The surface our binder covers is built from two stretches of the target: a helix near the start of the chain, and a loop running into a helix near its end. Together they present aromatic rings among charged and polar side chains. The target is an Immunity protein 30 domain-containing protein from Capnocytophaga, or possibly one domain of it.

Here is its sequence: MIEKDYLKRQIDLFFEELTALLSKKPAKEEQLKYLDYLAEKYTPHTLTYFINTPTETILLAYKNSEDTLEIISELLFFFDDKTTLQKTADIIKYLNRSSKEYSFRRNTHLQELIHKLQ

And here is our starting design, a 72-residue minibinder: SAEANRRLRAIAEKHVPKVERPLLRQNMQEALAAEDVPRAVWASAFRDLRRLGIELSPEEEAEIREALRLLQ

A model of the two together, with the target as the first chain:
């Protein structure tokens, strides 16, 4: 109860910071620095770690921390290479199967990723 | 209940148009127009609005809490 409420507030803080970042419409290099900052603030690792770590390893490590998986998927969504796009889609597909919470945002991201991966 | 759906829809209709991403806005509008929208879908819609930085008034937040309670 209390621990779950605390984790939900952390993900809400993450989205508040992400939304503030995107509203400033930063140049791509500056955006990448902020995304990496968010990874280190809200996860145990850097963006580079998640990009280079096999998707199955990430899913197994965080199967009991779905908010962390959601944060990872949001950060990786900003990359355009097909390997990272596929990783992001796979994380979102896992969340759609396992999450207690429906999400328009997550499902819309998956829609967009599927189109990009065609 | 039908009343809870009407109250939630009235609030959503004020704020969902503010969603800038067209595909997300369209997906929300289509799902929330259904006659009998489940509690989980309403909760997701308002959660996603808040995460996008779209502010709901304290009166609207109170009304959402009550309407969601009635849908349990």

Every structure and outcome we discuss comes from computation, with nothing measured at the bench. Each candidate is made from, and compared with, the best design so far, which I call the current lead.

We begin with A31L and D48M, which together are predicted to weaken binding greatly. The binder's D48, on helix 3, hydrogen-bonds to the backbone of target F104 and R105, whereas methionine only rests against R105. The binder's S44 and R47 also lose hydrogen bonds to the target backbone. On helix 2, L31 keeps alanine's contact with target F104 and adds Y102. I suspect the lost bonds, but the two changes are not separated here.

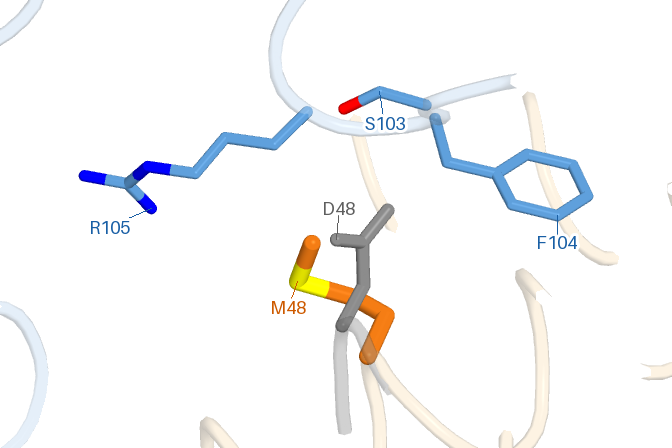
D48M beside target S103, F104 and R105, with the old side chain gray, the new one orange and target residues blue. Here and below, any dashes link polar atoms that lie close in one sampled model; the description keeps to bonds found in a majority of the models.

Next, L23M is predicted to bind worse. At this helix 2 position, both side chains lie against target T108, Q111 and E112, so the local contacts offer no explanation. Farther off, the binder's R51 comes near target R9, a possible source of repulsion.

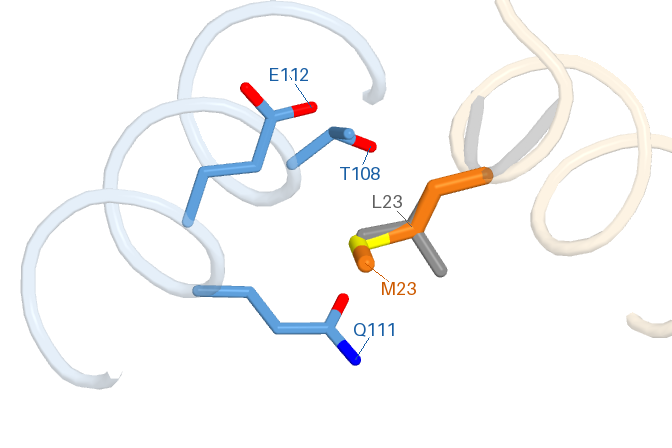
L23M with target T108, Q111 and E112.

One residue along, with L24K, predicted affinity falls sharply. The leucine nestles against target F104 and T108; with lysine, the model cannot place the binder reliably. A charged group is probably a poor fit for this largely nonpolar contact.

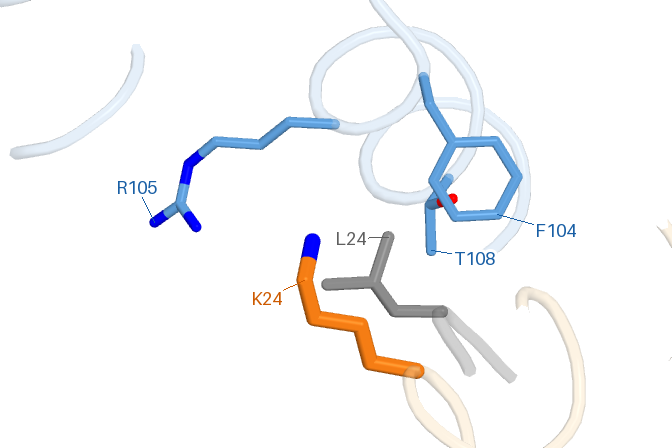
L24K near target F104, R105 and T108.

What about D48S? By the model, it is far less likely to bind. Serine only grazes target F104 and R105, the aspartate's bonds to their backbone disappear, and the binder shifts position. Short and neutral, serine seems unable to stand in for a carboxylate.

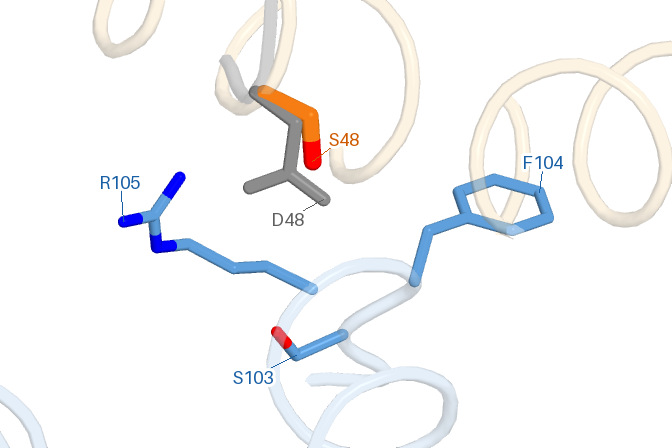
D48S alongside target S103, F104 and R105.

The neighboring change R47N is predicted to weaken binding. Arginine forms a salt bridge with target E101 and a hydrogen bond to the backbone of Y102. Asparagine makes no lasting contact, presumably because it lacks both the reach and the charge.

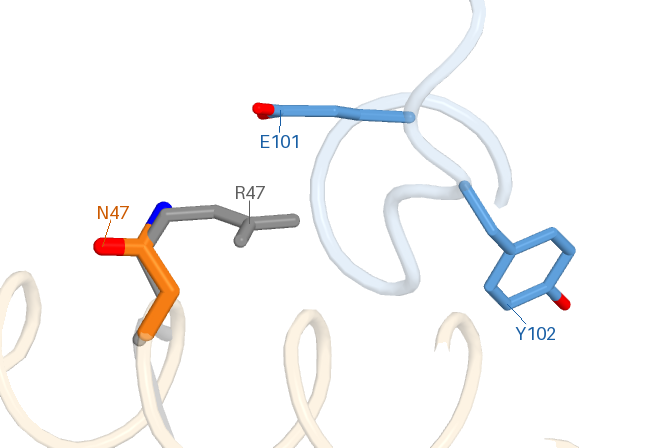
R47N with target E101 and Y102.

Now we combine R21K with M28Y, and predicted affinity drops a long way. In the binder's loop, lysine keeps the salt bridge to target E112 but loses arginine's hydrogen bond to H109. On helix 2, tyrosine meets target F104 as methionine does, while the binder's S44 loses its bond to the F104 backbone. The bulkier ring may disturb that region, though we never see it alone.

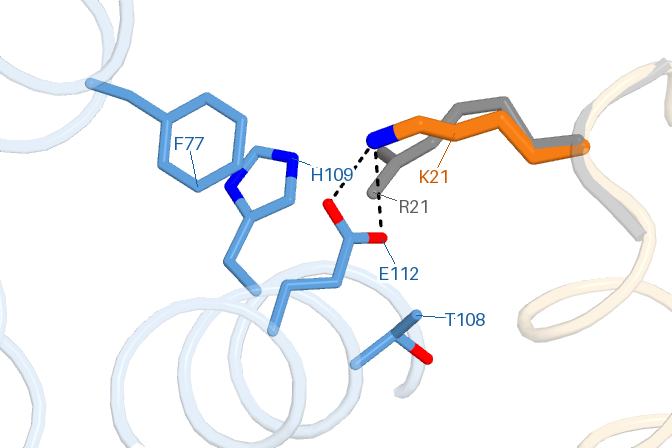
R21K among target F77, T108, H109 and E112.

The N27L candidate is predicted to bind worse. From helix 2, asparagine hydrogen-bonds to target T108 and Q111. Leucine's side chain cannot do that, and it merely brushes F104 and T108. The binder's L32 also loses contact with target F104.

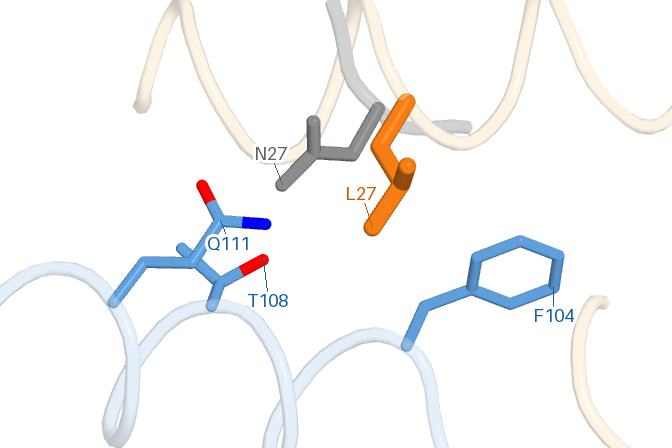
N27L facing target F104, T108 and Q111.

With N27Q, predicted affinity also falls. Glutamine preserves the hydrogen bonds to target T108 and Q111, yet the binder's L32 again comes away from F104. The extra methylene may make those bonds hard to reconcile with the surrounding packing.

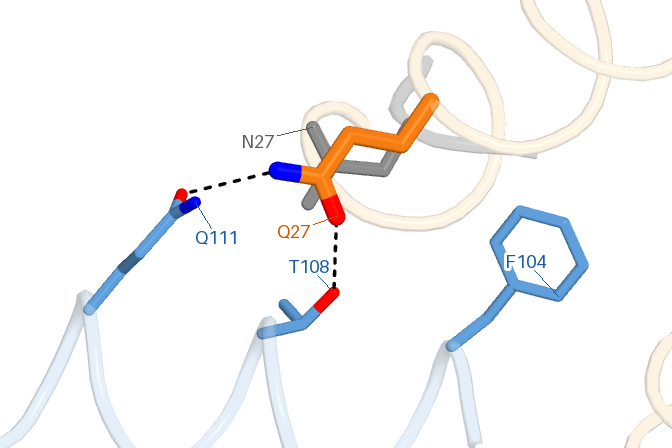
N27Q facing target F104, T108 and Q111.

Our next candidate pairs A31G with R51H and is predicted to bind better. Glycine gives up most of alanine's contact with target F104. On helix 3, histidine replaces arginine's salt bridges to target D12 and E70 with a hydrogen bond to D12, keeping the contact with F15 and the backbone hydrogen bond to T19. Meanwhile, the binder's R47 pairs with target E70 and releases the Y102 backbone. This comparison alone cannot divide the credit, and both changes go into the current lead.

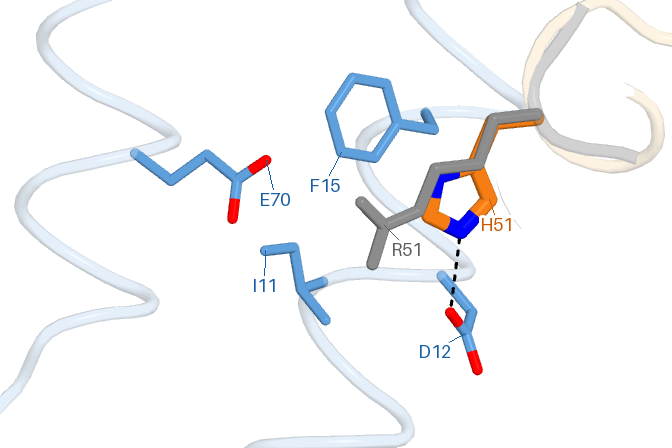
R51H with target I11, D12, F15 and E70.

On that background, R21D is predicted to strengthen binding, so we carry it forward too. Arginine's hydrogen bond to target H109 and salt bridge with E112 are gone, and aspartate puts a negative charge near the negative E112. You would expect a penalty, and the contacts do not account for the gain.

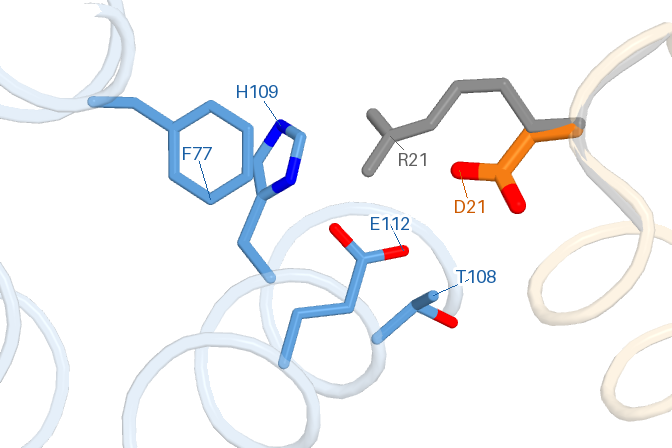
R21D among target F77, T108, H109 and E112.

L23I makes the design much less likely to bind, by the model. Leucine's packing against target T108, Q111 and E112 is lost, isoleucine finds no stable partner, and the binder settles differently. These side chains are isomers, so branching next to the backbone may be what spoils the fit.

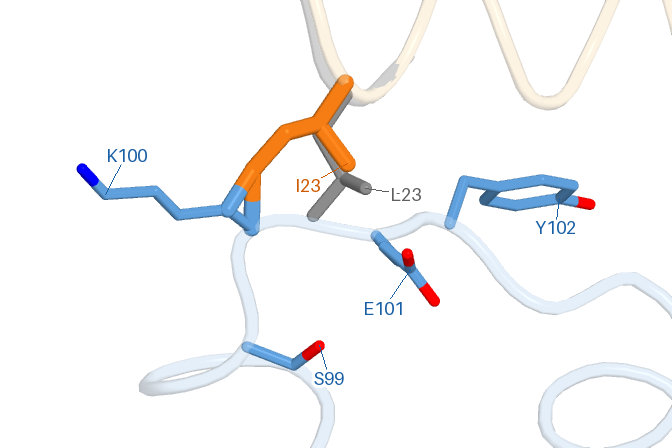
L23I, with the old binder laid onto the new pose, and target S99, K100, E101 and Y102.

D48N together with R65K is predicted to bind far worse. No dependable arrangement of the complex emerges. In the current lead, R65 on helix 4 has no persistent contact with the target, while D48 bonds to the backbone of target F104 and R105. That points toward the lost carboxylate, without isolating it.

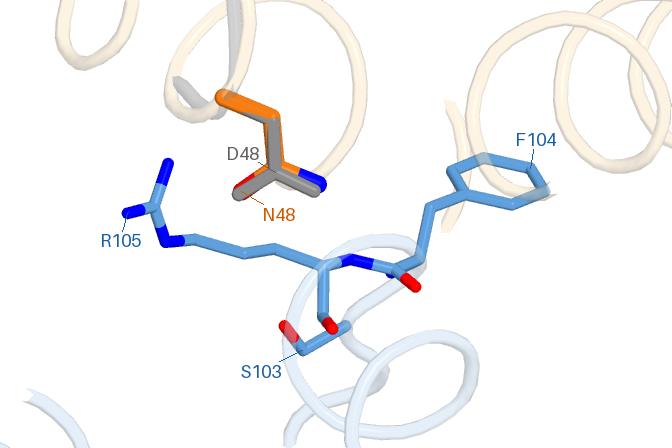
D48N laid onto the earlier design's pose, with target S103, F104 and R105.

Another pair, E20Q and L24I, sends predicted affinity steeply down. Again the model is unsure where the binder sits. The binder's loop residue E20 has no regular partner, whereas L24 lies against target F104 and T108, making the reshaped leucine the likelier cause.

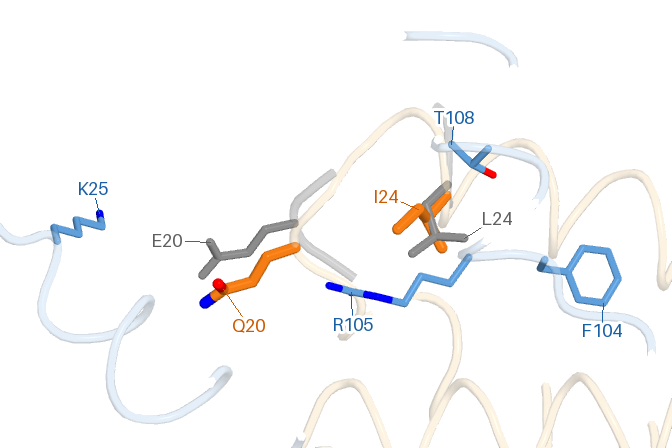
L24I and E20Q with target K25, F104, R105 and T108.

Now take D48E, which is predicted to strengthen binding. Glutamate gives up aspartate's hydrogen bonds to the target backbone, stays against R105 and forms a salt bridge with it. The binder's R47 also regains its bond to the backbone of target Y102. The extra length plausibly brings the acid within reach of R105's charged tip. E48 joins the current lead.

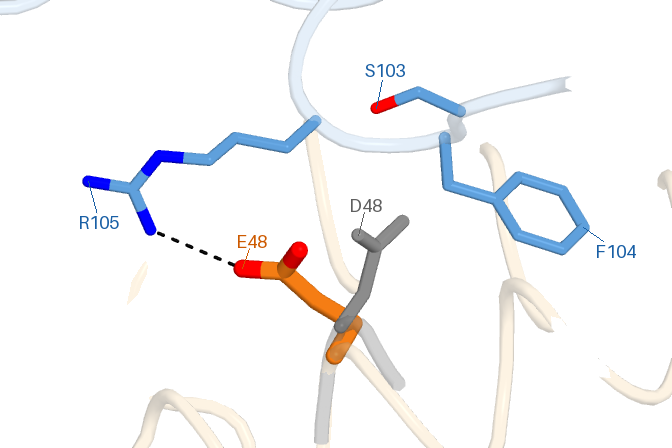
D48E alongside target S103, F104 and R105.

With the reversal H51R, predicted affinity falls. Arginine recovers its salt bridges to target D12 and E70 and touches I11, but it also sits near the positive R9. Compact, mostly neutral histidine may suit these mixed charges better, which suggests that it contributes to the earlier paired gain.

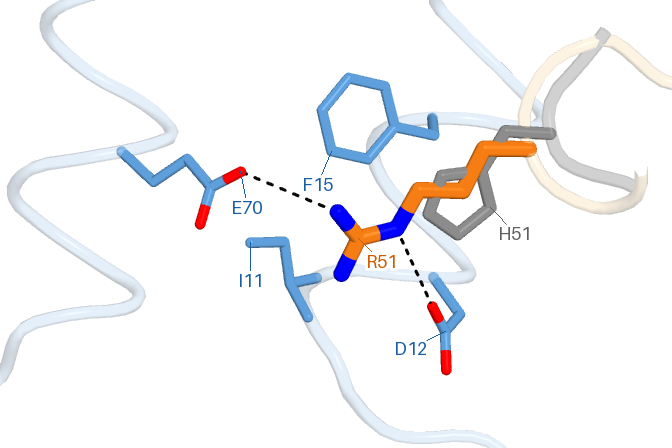
H51R with target I11, D12, F15 and E70.

N27L, now made on the current lead, is predicted to weaken binding severely. This time leucine does sit snugly against target T108 and Q111, but nonpolar contact apparently cannot replace asparagine's hydrogen bonds to them.

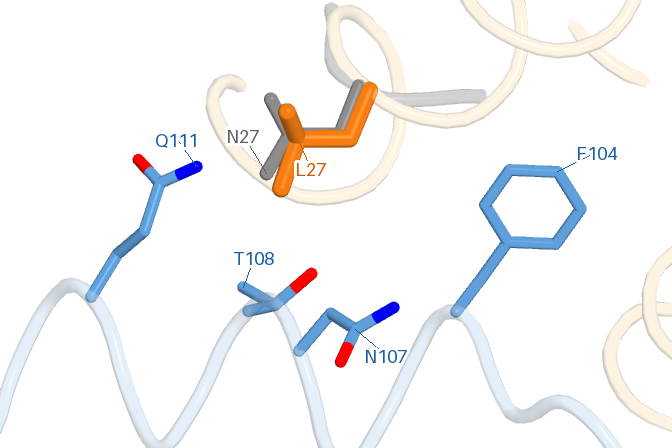
N27L near target F104, N107, T108 and Q111.

D21K leaves predicted affinity essentially unchanged. Lysine turns the like-charge encounter with target E112 into a salt bridge, to no evident benefit, so this pairing seems to matter little. We keep D21.

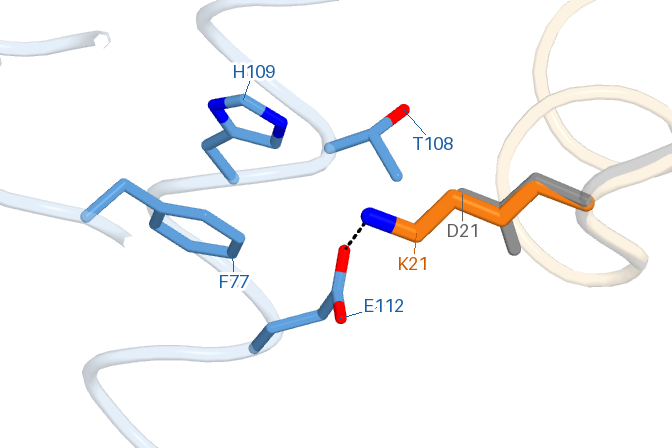
D21K among target F77, T108, H109 and E112.

The best design overall therefore carries R21D, A31G, D48E and R51H, and is predicted to bind far better than the starting design.

Its sequence is: SAEANRRLRAIAEKHVPKVEDPLLRQNMQEGLAAEDVPRAVWASAFRELRHLGIELSPEEEAEIREALRLLQ

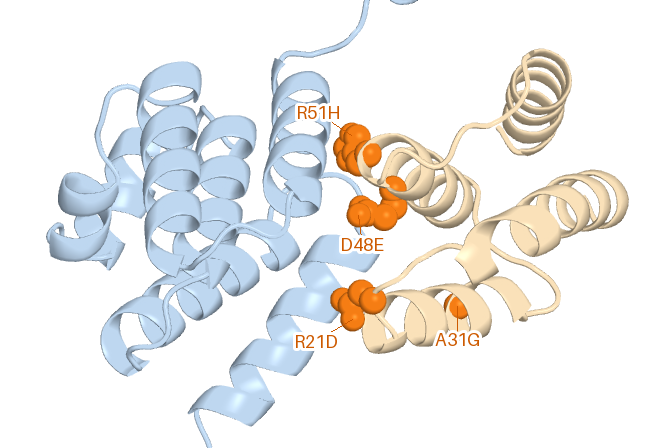
The whole final complex, with the target pale blue, the binder pale orange and side chains that differ from the start as orange spheres.

So what does this target want? The predictions favor a nonpolar cradle for its F104, supplied by the binder's L24, M28, L32, V41 and A45, with S44 bonding to the nearby target backbone. Along binder helix 2, they favor leucine at 23 and 24, and the short amide of N27 facing target T108 and Q111.

On binder helix 3, they favor arginine at 47 for target E101, an acid at 48, preferably glutamate, for target R105, and histidine over arginine at 51, beside target D12 and F15. Binder position 21 accepts aspartate or lysine about equally, a reminder that an added salt bridge need not raise predicted affinity.

The same predictions advise against putting lysine at 24, removing the acid at 48, shortening 47 to asparagine, or making 27 longer or nonpolar. Even methionine or isoleucine in place of L23 lowers predicted affinity, so the shape of a side chain appears to matter here along with its chemical class.